User: The target is a CBS domain-containing protein from Actinomycetota, possibly just one domain of it: MQEAYSACSGEKGIAREPLKKDTGKRELLVRDVMHLGVLTCKVDTPLCEVAQMMTDNKVHCVVVVDEVGEACGVISDLGLLQAYGRDIASMKAEDVLKGCTIAVQPTATVQEAVAEMTAKHVHHLVILGEHPLHRPVGILAASDIVREMAKGCR

The starting design is a 93-residue minibinder: GKEDEPKKVILPEPHGEYQFNQPPKVFKELKKQLKEVLKKKEPNESNPIKYKDRSVFKLSSDPTVVVIETAKGKAMIMSREKAKQLIKLIEKV

Here is the predicted structure of the unmutated complex.
Amino acid sequence: MQEAYSACSGEKGIAREPLKKDTGKRELLVRDVMHLGVLTCKVDTPLCEVAQMMTDNKVHCVVVVDEVGEACGVISDLGLLQAYGRDIASMKAEDVLKGCTIAVQPTATVQEAVAEMTAKHVHHLVILGEHPLHRPVGILAASDIVREMAKGCR
Amino acid sequence: GKEDEPKKVILPEPHGEYQFNQPPKVFKELKKQLKEVLKKKEPNESNPIKYKDRSVFKLSSDPTVVVIETAKGKAMIMSREKAKQLIKLIEKV
């Protein structure tokens, strides 16, 4: 049983350990298709600043971390829109986090990442650094995997 | 003076870009921090290279990952190769 990592709630999401495979079958890992790079903020970062980070850096999400840098959640542009019409000047990043972050490690297989994306209906997974700290190091987008699929099309 | 005016540096990323809008002297110090982090073995999250409110370090768990942390915990995380690219972009400013 695998559970995606959750730093912010008791809801289950599983990515406890990398799955090691010793088959004759070639399996791509998340690190083979991922790109490092992510913007992060703290749980108490004003929501206006999160919106500025997204706009200024042309990104669609920001990862929220706790005081030691572990991932607590993700604010996507769609997630931020749920605060439209509210007083976002008085809101913080944690006020729009509603559940567990779905995350993977670079050593997870692409198939495992696809299974998480499709089962949870998400287009992005947080890529976590290796043990013992689960720091975010990037975002794996469905488009990264689609781009890899496209390489086989000639 | 004119030499104190902020300059814009844009570092492309696959899912966006990182924008830096800083005076030249701030870029000079960022370049120093980045070069030192890439040159030395163990600047990490416990031993970052600091300048004012900016810390630059490599993750202890993965030294190919460079972190630039500024202003109350906002951070930009990038690959070692992107950090080298940023240095080159700063040198053109």

Where do they meet?

Advisor: The binder strand carrying A75 and I77 pairs with the target's backbone at T40 and V38. A second strand, binder E17 to Q19, lies against target L39 and D56 to K58, while a binder loop reaches target H35 and D144. All structures and binding outcomes here are computed, not measured.

User: What does E17K do in the binder?

Advisor: It ranks worse than the reference, meaning the best design so far, here the starting one. E17 shares a backbone hydrogen bond with target N57 and a salt bridge with target K58. The mutant cannot be placed reliably, but repulsion between the two lysines is a plausible cause.

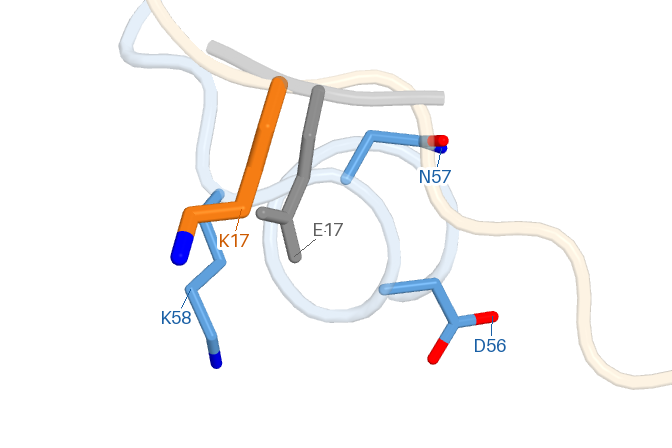
E17K beside target D56, N57 and K58, with the old side chain gray, the new one orange and target residues blue. Dashes in these pictures mark polar contacts in a single prediction; only those that persist from model to model count as bonds in the text.

User: And E69K?

Advisor: The predicted effect is negative. E69 has no consistent partner on the target, and the mutant's placement is uncertain, so the contacts do not explain this result.

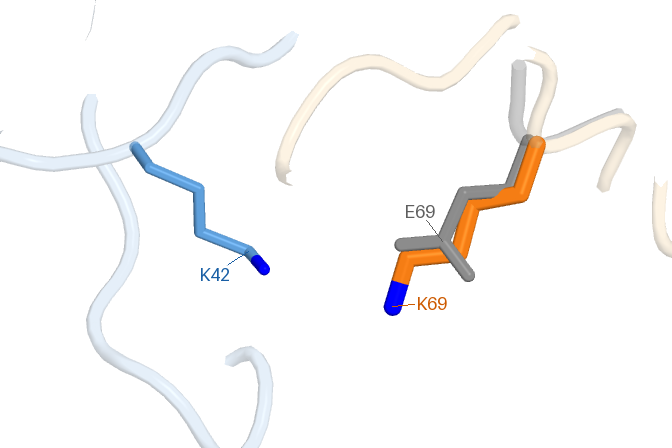
E69K overlaid on the reference pose, near target K42.

User: How does I77F fare?

Advisor: It is predicted to be highly damaging. I77 pairs its backbone with target V38 and nestles against target V38 and V137. With phenylalanine, no dependable binding arrangement emerges. The ring may fit poorly where the two strands meet.

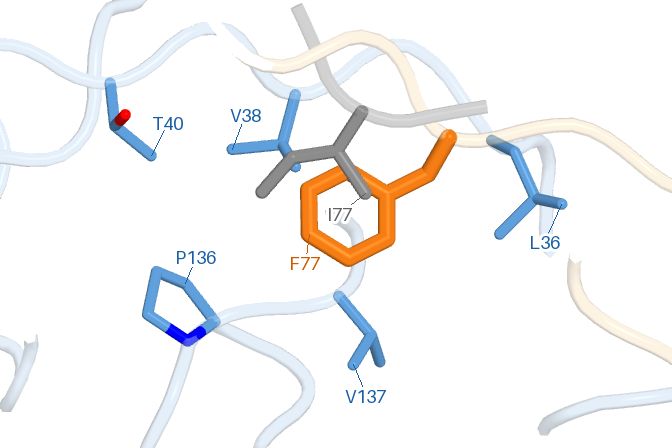
I77F among target L36, V38, T40, P136 and V137.

User: What about H15N?

Advisor: This mutant ranks far worse. H15 hydrogen-bonds from its loop to target D144, whereas the asparagine version has no well-defined position on the target. The shorter side chain may fail to reach that aspartate.

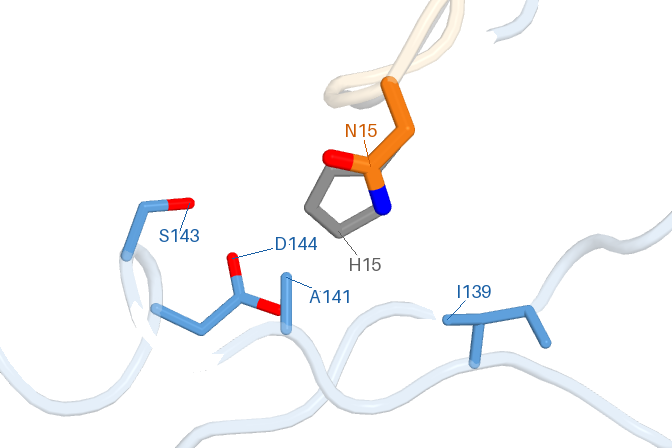
H15N near target I139, A141, S143 and D144.

User: What happens with E17D?

Advisor: It is computed to be unfavorable, and the complex becomes uncertain. Aspartate keeps the negative charge but is one carbon shorter, which suggests that length matters for lying against target N57 and K58.

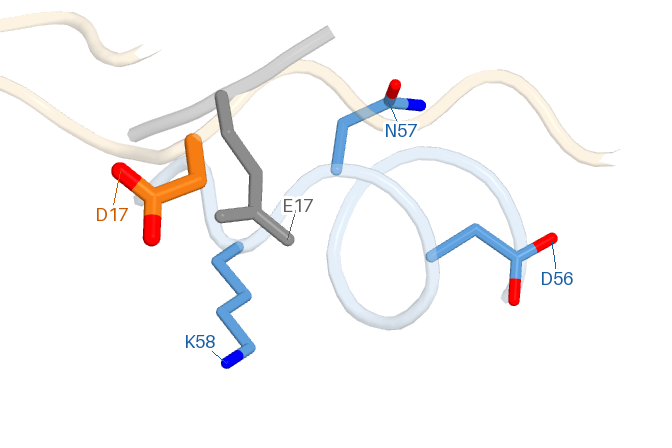
E17D beside target D56, N57 and K58.

User: And E17Q?

Advisor: It ranks far better and becomes the reference. Q17 gives up the salt bridge but still rests against target N57 and K58 and keeps the backbone bond to N57. It also hydrogen-bonds to the backbone of target D56, while binder Q19 stops doing so. Glutamine has glutamate's reach and can also donate a hydrogen bond, a combination that may explain its advantage over glutamate, the shorter aspartate and the positive lysine.

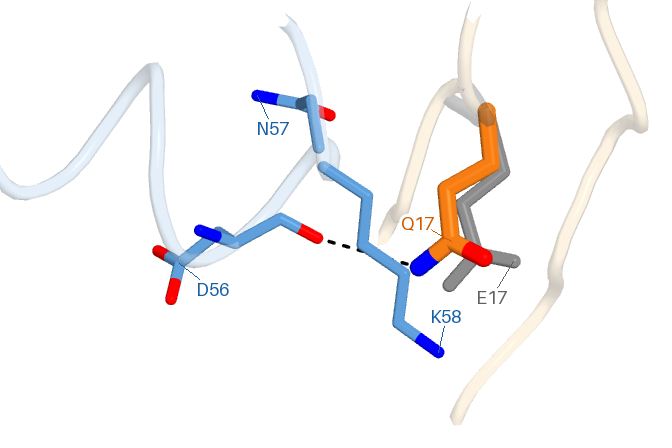
E17Q with target D56, N57 and K58.

User: What do H15N and I77W do together?

Advisor: Their predicted effect is strongly negative. In the reference, H15 touches target A141 and bonds to D144, while I77 meets target V38 and V137. The mutant has no trustworthy pose. H15N is already very unfavorable alone in the starting design, so tryptophan's share is unknown.

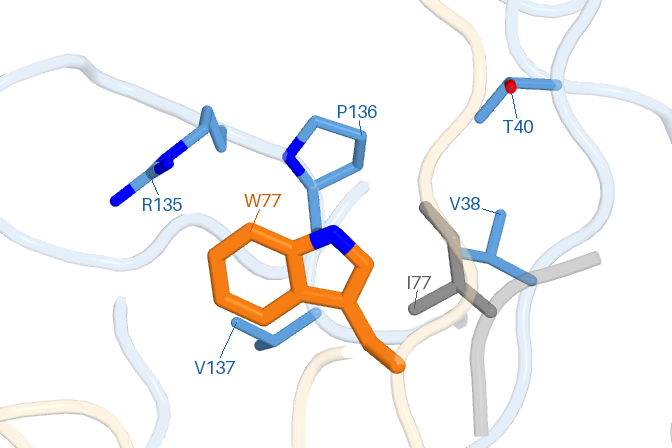
I77W among target V38, T40, R135, P136 and V137.

User: How about S79L?

Advisor: It is computed to be highly unfavorable. S79, further along the pairing strand, sits against target L36. Leucine might seem a natural partner for another leucine, yet no clear binding mode is found. There may be too little room for it.

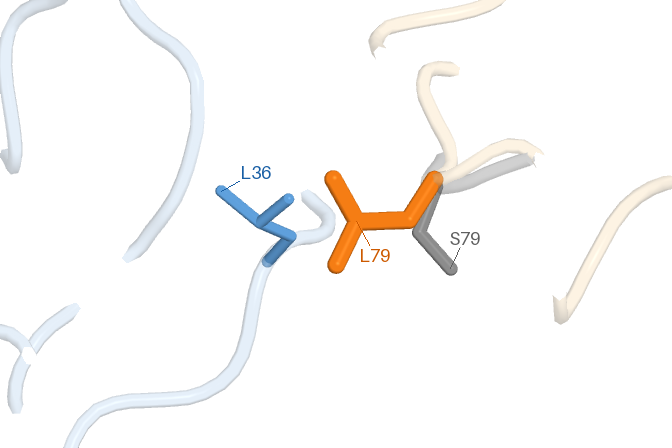
S79L overlaid on the reference pose, beside target L36.

User: What does K74N do?

Advisor: It is predicted to be advantageous and joins E17Q in the reference. K74, on the pairing strand, forms a salt bridge with target E49 and touches M53. N74 keeps the M53 contact, adds one with target C41, and hydrogen-bonds to target T45 and E49. A compact amide seems to suit this partly polar spot better than a long, charged side chain.

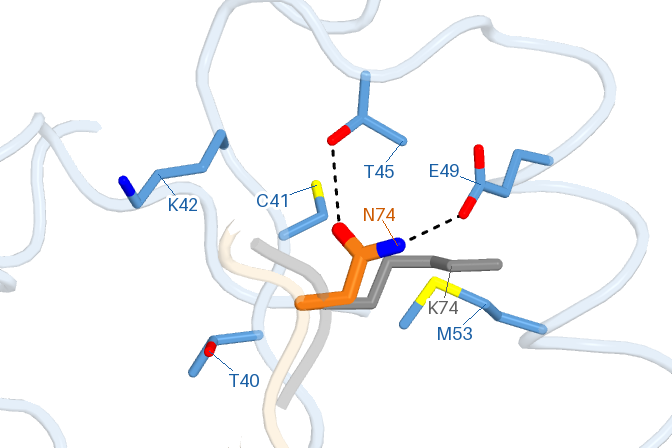
K74N among target C41, T45, E49 and M53.

User: And N74R with S79P?

Advisor: The pair ranks far worse. R74 restores the salt bridge to target E49 but loses asparagine's contacts with target C41 and T45. P79 still touches target L36, though proline often distorts strands. Binder H15 also parts from target A141, and binder V65 from target L36 and V137. Either substitution, or both, could be responsible.

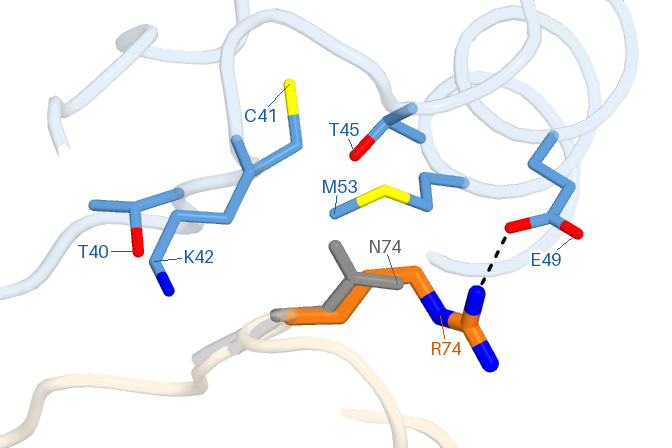
N74R among target C41, T45, E49 and M53.

User: What is the outcome for E45K?

Advisor: The predicted effect is negative. E45, in a binder loop, forms a salt bridge with target R135. Lysine instead puts a positive charge near that arginine, probably repelling it. Binder S61 also loses contact with target E130.

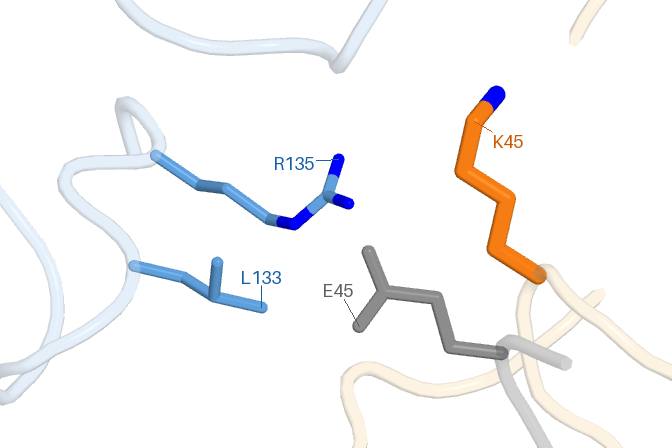
E45K near target L133 and R135.

User: And F57Y?

Advisor: It is predicted to be tolerated, ranking about the same, and is not carried forward. Neither ring at this binder strand position steadily touches the target. The contact between binder S61 and target E130 disappears here too, suggesting that it matters little.

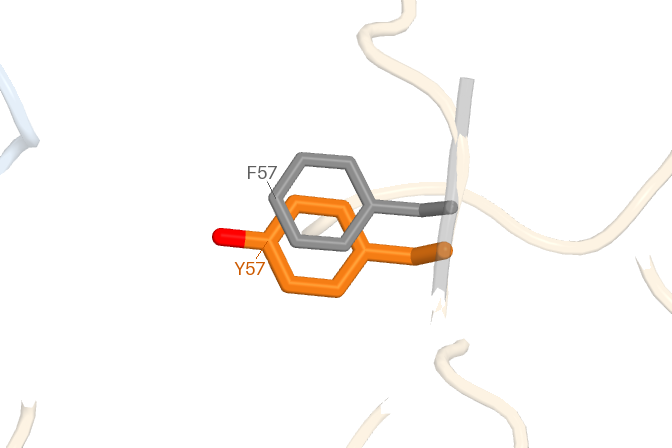
F57Y, with no target residue close enough to be drawn.

User: How does I77Y compare?

Advisor: It ranks worse. Y77 keeps the backbone bond to target V38 and the contacts with V38 and P136, but trades target V137 for T40. As with phenylalanine, a ring appears less suited to this hydrophobic patch than branched isoleucine.

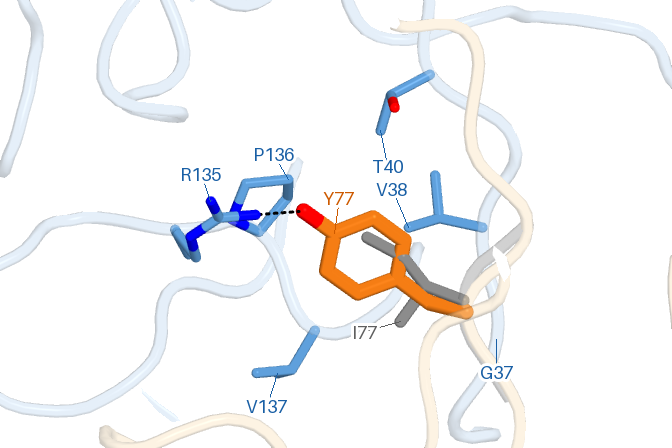
I77Y among target V38, T40, P136 and V137.

User: What about P14F with E45D?

Advisor: Together they are computed to be unfavorable. In its loop, F14 keeps proline's contact with target H35 and adds target R147. The shorter D45 no longer engages target R135, and binder H15 loses touch with target A141. The losses may outweigh the gain, but the two substitutions cannot be judged separately.

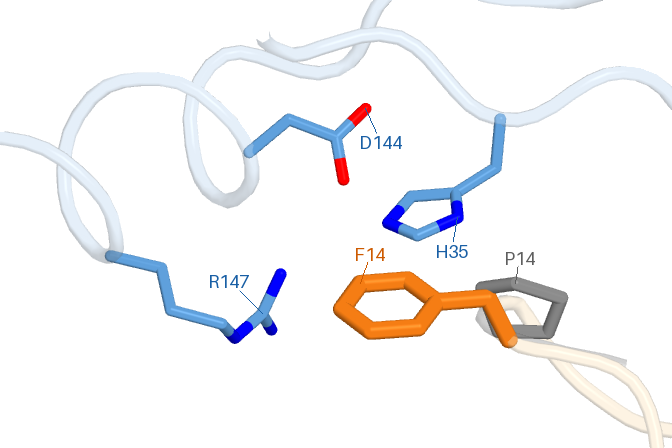
P14F near target H35, D144 and R147.

User: And K7Q with Q19T?

Advisor: The predicted effect is positive, and both enter the reference. Binder position 7, in the first strand, has no steady target contact before or after. Q19 leans on target D56, whereas T19 hydrogen-bonds to that residue's backbone, keeping its own backbone bond to target N57. Binder T64 now touches target L36. However, binder Y18 loses its hydrogen bond to target V38, and binder E45 its salt bridge to target R135. Threonine's new bond and its preference for strands may help, but neither substitution is tested alone.

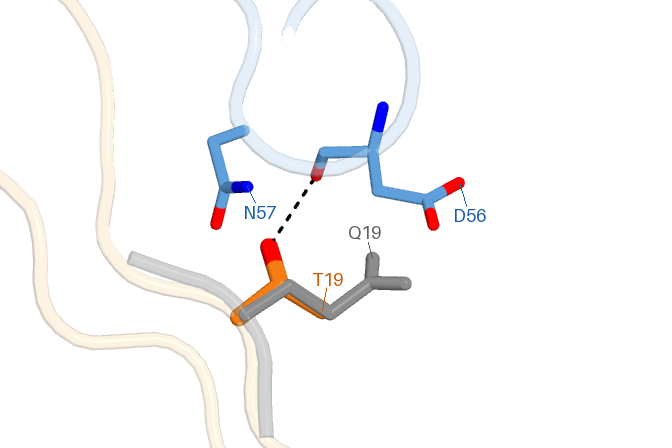
Q19T beside target D56 and N57.

User: Which design is best overall?

Advisor: The one carrying K7Q, E17Q, Q19T and K74N, which ranks far better than the start and has a confidently predicted interface: GKEDEPQKVILPEPHGQYTFNQPPKVFKELKKQLKEVLKKKEPNESNPIKYKDRSVFKLSSDPTVVVIETAKGNAMIMSREKAKQLIKLIEKV

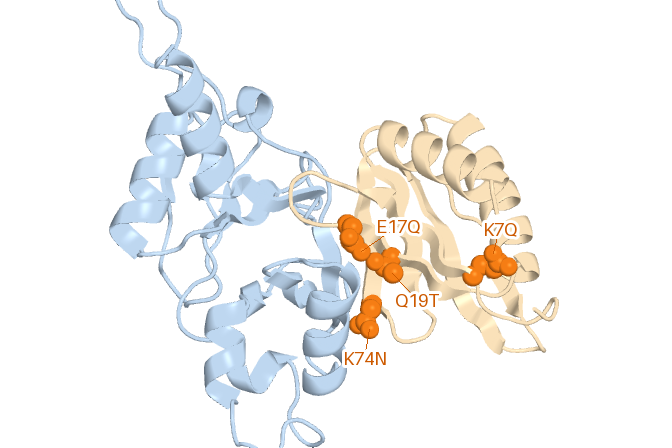
The final complex, with the target pale blue, the binder pale orange and the side chains that differ from the start as orange spheres.

User: What does this target want from a binder?

Advisor: The predictions favor backbone pairing of binder A75 and I77 with target T40 and V38, with binder Y18 and M76 covering target L39. Along the pairing strand, they prefer a compact amide at 74, branched isoleucine at 77 and a small serine at 79. Elsewhere they favor histidine at 15 for target D144, and glutamine at 17, possibly helped by threonine at 19, for target D56 to K58.

They disfavor aromatic rings at binder position 77, leucine at 79, asparagine at 15, aspartate at 17, and lysine at 17, 45 or 69. A salt bridge is not always worth keeping: at both 17 and 74, a neutral amide is predicted to serve better than the original charged residue.